# Mutating a nanobody against ribosomal protein bS20

The target was the bacterial small ribosomal subunit protein bS20: MPQHKSAEKRMRTSAEARIRNRQKRTRCRAAEKKVLSLADKPTAQVELAKVFALLDHMATKGLYHQNTTARIKAKLSRHVGSLQG

The starting binder was a nanobody (VHH): QVQLQESGGGLVQPGGSLRLSCAASGRTSSDYAMGWFRQAPGKGREFVASIDFDGFFKDYTDSVKGRFTISRDNAKNTMYLQMNNLKPEDTATYYCARLKPDGDVYYVENYDHWGQGTQVTVSS

Predicted complex (target, then binder):
Amino acid sequence: MPQHKSAEKRMRTSAEARIRNRQKRTRCRAAEKKVLSLADKPTAQVELAKVFALLDHMATKGLYHQNTTARIKAKLSRHVGSLQG
Amino acid sequence: QVQLQESGGGLVQPGGSLRLSCAASGRTSSDYAMGWFRQAPGKGREFVASIDFDGFFKDYTDSVKGRFTISRDNAKNTMYLQMNNLKPEDTATYYCARLKPDGDVYYVENYDHWGQGTQVTVSS
Repeated sequence: MPQHKSAEKRMRTSAEARIRNRQKRTRCRAAEKKVLSLADKPTAQVELAKVFALLDHMATKGLYHQNTTARIKAKLSRHVGSLQG
Repeated sequence: QVQLQESGGGLVQPGGSLRLSCAASGRTSSDYAMGWFRQAPGKGREFVASIDFDGFFKDYTDSVKGRFTISRDNAKNTMYLQMNNLKPEDTATYYCARLKPDGDVYYVENYDHWGQGTQVTVSS
């Protein structure tokens, strides 16, 4: 079995994926924090929609489990729903 | 190892348009989020726009929303900033930069590679 070329490709591909995945996770966490920091309901609703799209994207890419995205969505929805306005 | 080169700056009248390009050398820049910053005389560098590695998320500073569009072509290892409806306040040196993997897009210190800049002047 010609394994040394495949192993080198897997190492390179994994390193590239780690860079991309780390940036996606960092972006996602920052977006969640932004929603939680907002007190103006109309503004928070706009940001909530953006974070939902990001969470769906994270699930599609396999970076978050669907249960994780569902839990985060529920948390953010409760926060925004509790705001006055 | 990684080199970034901006192009497309120039002198333009208010209401005009320019398209900036940022060509990256080196193979790894297509895996990174990238950003545009600008620096007016006497001021620090300010965030203009950012784009993640696959273009799914983009961010803009408020003063350019609706007028500027960031994009990228990873096959050409190039990022773009389409600047429409230019105003005198947009006059600055524009820099492209590569984001560190753990960095928030808004802060200069989170970018580890920078271009040399291209001048945009919107008529005096």

Numbering is sequential along each chain and follows no antibody scheme. The site was a helical surface rich in positive charge, including target R20, R22, K24 and R27, beside a partly nonpolar patch at A53, L54 and H57. All structures came from modelling, and every effect on binding was predicted by scoring them, not measured. Each variant was made from, and compared with, the best design so far, called the template.

## F to Y at position 56

Binder F56, in CDR2, packed against target A53, L54 and H57. Its mutation to tyrosine left the ranking essentially unchanged, and the template stayed. The new ring still met L54 and H57, though not A53, so the added hydroxyl apparently offered no net benefit.

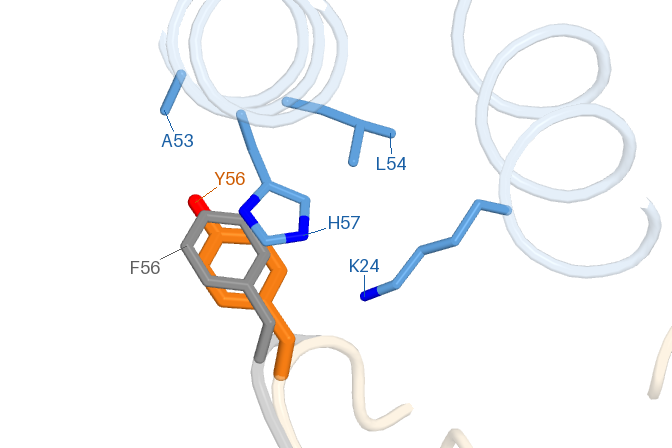
F to Y at position 56 near target A53, L54 and H57, with the old side chain gray, the new one orange and target residues blue. These views use one predicted model apiece and draw its polar contacts as dashes; a bond that most other predictions lack is treated as absent in the text.

## F to R at position 53, P to A at position 101

Binder F53, in CDR2, lay against target R20 and K24, while P101, in CDR3, rested on target R22. The variant was predicted to bind far worse and yielded no reliable complex. Arginine may have been repelled by its positive neighbours, and alanine may have loosened the loop.

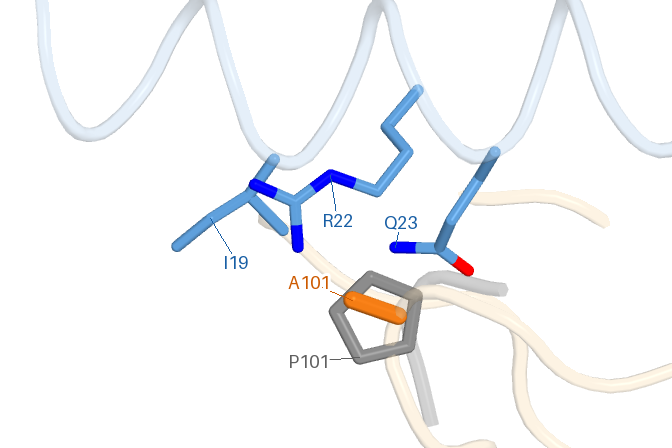
P to A at position 101, overlaid on the earlier pose, near target I19, R22 and Q23.

## D to Q at position 102

In CDR3, binder D102 packed against target R22 and formed a salt bridge with it. Glutamine ranked lower, and its binding mode was uncertain. A neutral amide cannot form that ion pair, which probably explains the cost.

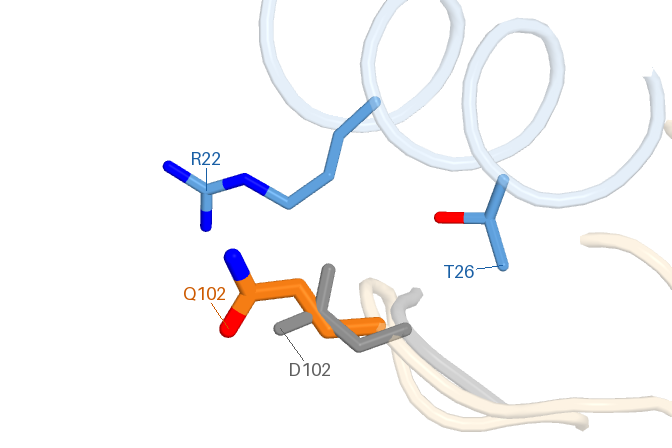
D to Q at position 102 beside target R22 and T26.

## D to Q at position 54

Binder D54, in CDR2, made a salt bridge with target K24. This mutation was predicted to impair binding severely, and the model could not place the nanobody with confidence. A short, negative side chain seemed important on this basic surface.

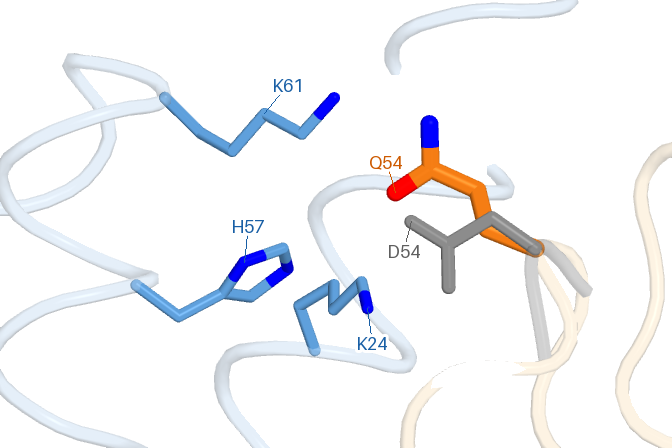
D to Q at position 54, overlaid on the earlier pose, near target K24, H57 and K61.

## F to Q at position 53, D to I at position 102

These mutations replaced the binder's ring against target R20 and K24 and its acidic partner for target R22. The variant underperformed in silico, with no dependable pose. Losing the charge at 102 may have sufficed, as it appeared to with glutamine, but the effects were not separated.

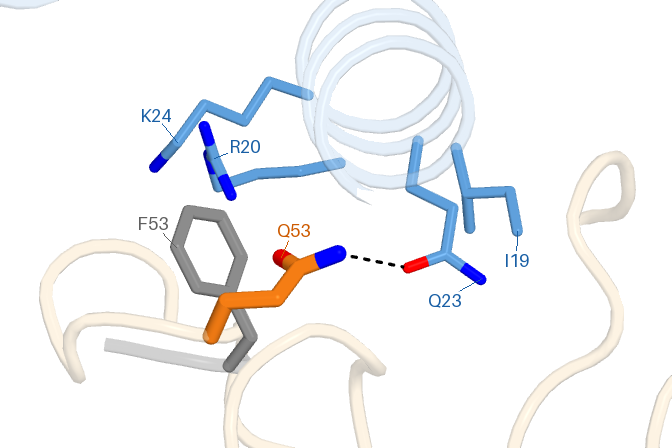
F to Q at position 53 among target I19, R20, Q23 and K24.

## D to N at position 31

Binder D31, in CDR1, packed against target E16 and R20, with a salt bridge to R20 and a backbone hydrogen bond to target Q23. Its charge also lay close to the like charge of E16. Asparagine was predicted to improve binding, and this variant became the template.

N31 kept the packing and hydrogen-bonded to R20, although the Q23 bond disappeared. Asparagine has nearly the shape of aspartate without the charge, so relief from repulsion by E16 probably outweighed the lost salt bridge.

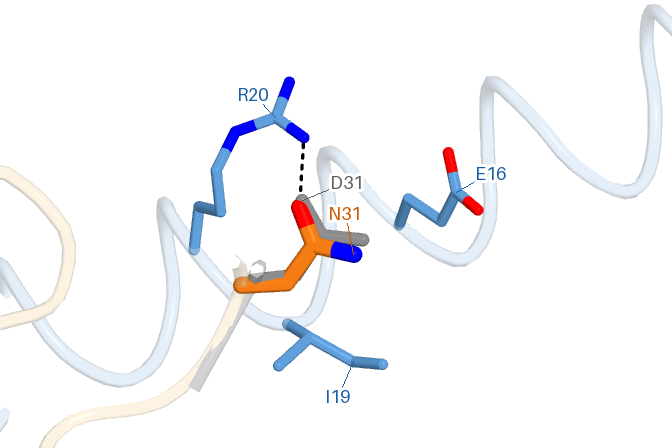
D to N at position 31 beside target E16, I19 and R20.

## A to G at position 33, P to D at position 101

Binder A33, in CDR1, made a backbone hydrogen bond to target Q23, and P101 now only grazed target I19, R22, Q23 and T26. The pair ranked far lower and gave no trustworthy structure. Both mutations allow more backbone motion, which may have unsettled the loops.

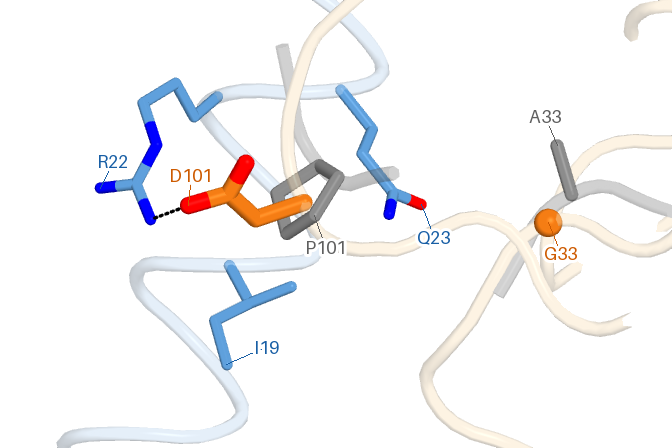
P to D at position 101 and A to G at position 33 near target I19, R22 and Q23.

## F to L at position 57, P to D at position 101

Binder F57, in CDR2, packed against target R27 and L54, while P101 made only glancing contact. This variant was inferior by the score.

L57 kept both partners, and D101 made a backbone hydrogen bond to target Q23. Binder L99 gained packing on Q23, and binder D54 and D102 gained hydrogen bonds to target H57 and T26, respectively. However, D102 lost its salt bridge to target R22, a loss the new contacts may not have repaid.

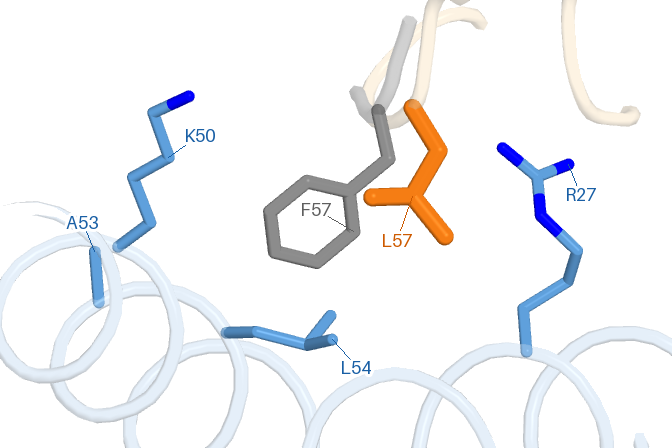
F to L at position 57 near target R27, K50, A53 and L54.

## D to T at position 54, L to Y at position 99

Binder D54 paired with target K24, and L99, in CDR3, made a backbone hydrogen bond to target Q23. Predicted binding was much worse, and no clear pose emerged. This fitted a need for aspartate at 54, although the bulkier tyrosine could also have interfered.

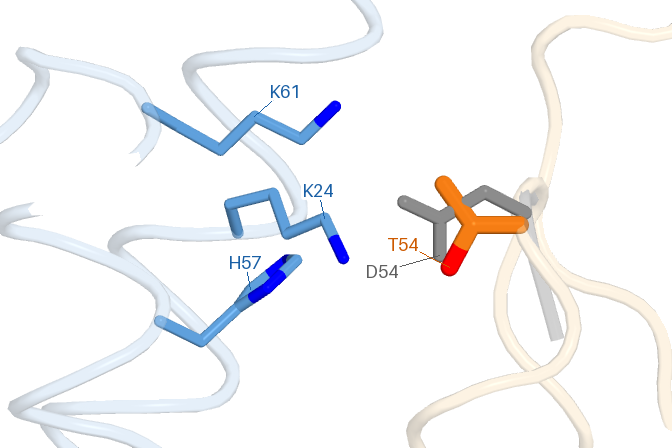
D to T at position 54, overlaid on the earlier pose, near target K24, H57 and K61.

## A to V at position 33, D to E at position 52

Binder A33 had its backbone bond to target Q23, and D52, in CDR2, formed a salt bridge with target K24. The variant underperformed badly in silico, leaving its placement unresolved. Charge was conserved, so valine's branching or glutamate's altered geometry may have been responsible.

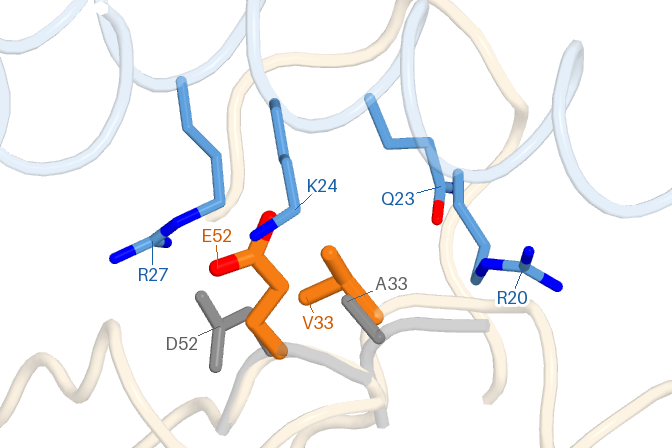
D to E at position 52 and A to V at position 33 near target R20, Q23, K24 and R27.

## P to G at position 101

Binder P101 only brushed the target around R22 and Q23. Glycine ranked far below the template and produced no credible complex. Such light contacts hardly explain the drop. More plausibly, proline's ring restrained CDR3, which fitted the declines seen in the variants carrying alanine or aspartate here.

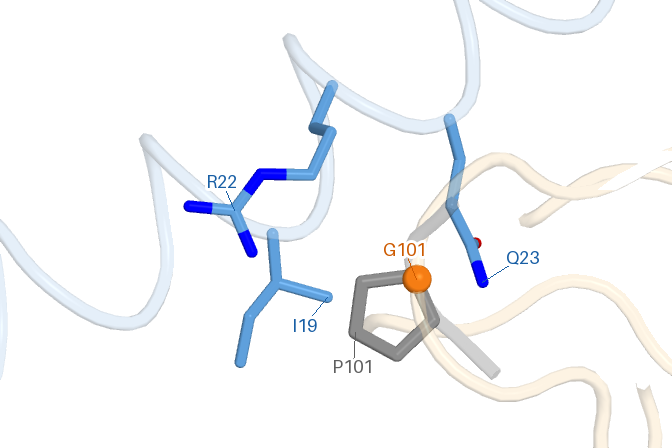
P to G at position 101, overlaid on the earlier pose, near target I19, R22 and Q23.

## N to D at position 31, F to D at position 53

Binder N31 touched target E16 and hydrogen-bonded to target R20, while F53 lay against R20 and K24. The double mutation was predicted to impair binding.

D53 formed salt bridges with R20 and K24, and binder S50 gained a hydrogen bond to target R27. D31 regained its R20 salt bridge but again put negative charge beside E16. That repulsion may have masked any benefit at 53.

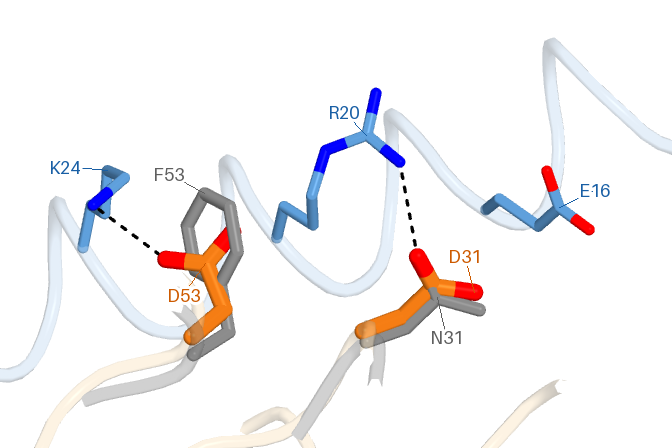
N to D at position 31 and F to D at position 53 near target E16, R20 and K24.

## F to Q at position 53, F to I at position 56

Binder F53 packed against target R20 and K24, and F56 against target A53 and H57. The variant was markedly inferior by the score, with no convincing docked structure. Removing both rings probably sacrificed broad packing without adding a complementary charge.

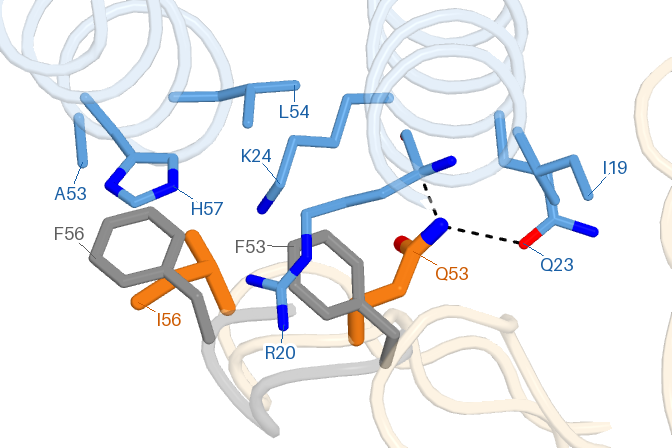
F to Q at position 53 and F to I at position 56 near target R20, K24, A53 and H57.

## Y to F at position 32, F to L at position 53

Binder Y32, in CDR1, rested on target I19, and F53 on target R20 and K24. Together the mutations were predicted to weaken binding greatly, and the pose became uncertain. Leucine offers basic residues neither an aromatic face nor a negative charge, though the missing tyrosine hydroxyl may also have mattered.

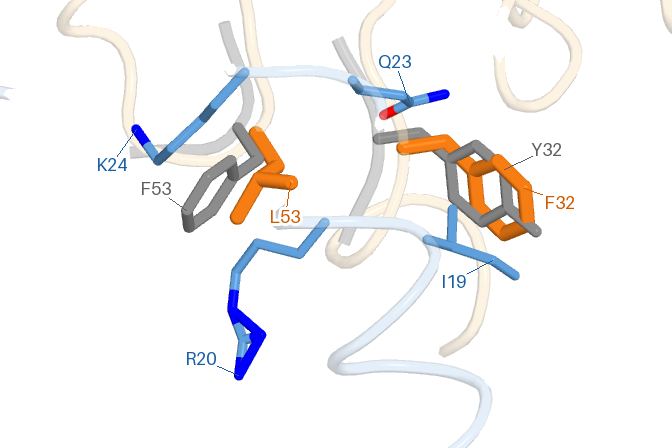
F to L at position 53 and Y to F at position 32 near target I19, R20, Q23 and K24.

## D to Y at position 52, F to D at position 53

Binder D52 formed a salt bridge with target K24, and neighbouring F53 packed against target R20 and K24. This variant outperformed the template in silico and replaced it.

Y52 packed against target Q23 and R27, while D53 touched R20 and took over the K24 salt bridge. Binder D54 gained a hydrogen bond to target H57, and N31 lost its packing on R20. The ring and the acid had effectively traded places, apparently preserving the charge pairing while giving the ring a better seat. Neither mutation was tested alone.

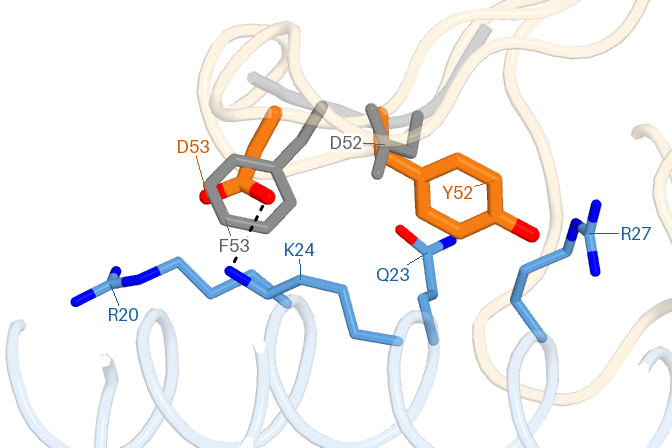
F to D at position 53 and D to Y at position 52 near target R20, Q23, K24 and R27.

## S to D at position 30, V to P at position 105

Neither binder S30, in CDR1, nor V105, in CDR3, had a consistent target contact. The variant ranked higher and became the template.

D30 packed against target E16 and made a backbone hydrogen bond to target R20, while P105 packed against target R27. Binder Y32 gained packing on E16 and R20, and D53 on target K24. Meanwhile, binder N31 left E16, and D54 lost its K24 salt bridge. Broader contact and perhaps a stiffer CDR3 could explain the gain, but the contacts did not show why an acid near E16 was tolerated here.

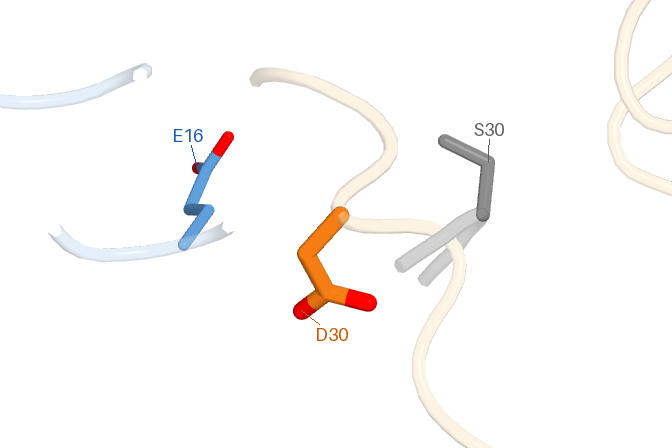
S to D at position 30 beside target E16, with the old binder overlaid on the new pose.

## Y to F at position 52, F to W at position 56

Binder Y52 now packed against target Q23, K24 and R27, and F56 against target A53, L54 and H57. The variant was predicted to bind worse, so the template stayed.

Both new rings kept those partners. Binder N31 gained packing and a hydrogen bond at target E16, and D54 recovered its K24 salt bridge. However, binder D30 lost its contacts with target E16 and R20, and Y32 left E16. The altered rings may have shifted the nanobody at CDR1's expense.

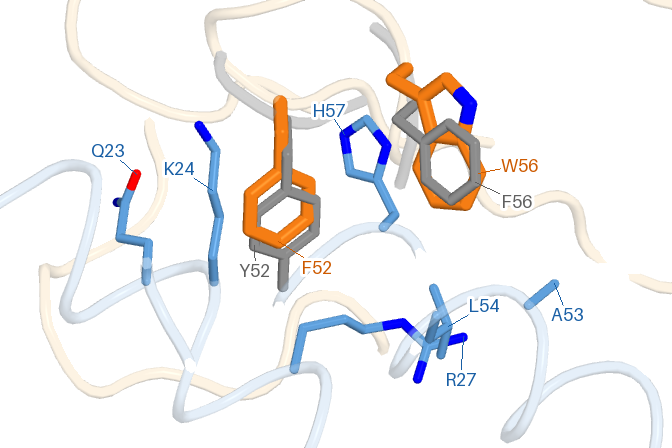
Y to F at position 52 and F to W at position 56 near target Q23, K24, R27, A53, L54 and H57.

## What the predictions favored

The best design carried D30, N31, Y52, D53 and P105. It ranked far above the start, and its modelled interface was confident.

Its sequence was: QVQLQESGGGLVQPGGSLRLSCAASGRTSDNYAMGWFRQAPGKGREFVASIYDDGFFKDYTDSVKGRFTISRDNAKNTMYLQMNNLKPEDTATYYCARLKPDGDPYYVENYDHWGQGTQVTVSS

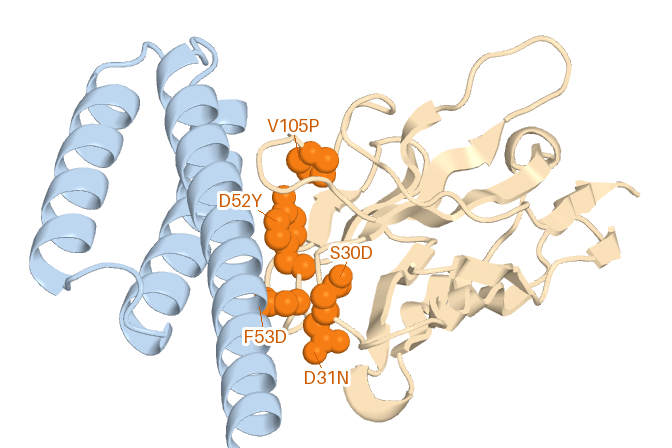
The final complex, with the target pale blue, the binder pale orange and the side chains that differ from the start as orange spheres.

The predictions favored aspartates facing the target's positive charges: binder D53 for R20 and K24, D102 for R22, and the never-mutated D59 for R27 and K50. Aspartate was also preferred at binder position 54, where it finally hydrogen-bonded to target H57. Position 31 did better as neutral asparagine, while D30 and Y32 covered target E16 and R20.

Aromatic rings supplied much of the packing, with binder Y52 against target Q23, K24 and R27, and F56 and F57 on the patch around target L54 and H57. Tyrosine served about equally at 56. Binder A33, L99 and K100 held target Q23 through backbone hydrogen bonds, and the favored CDR3 had proline at 101 and 105.

The predictions argued against neutralizing binder positions 54 or 102, placing an acid at 31, or giving up P101. Replacing A33, or putting arginine, glutamine or leucine at 53, also looked unfavorable, though that evidence came only from paired mutations.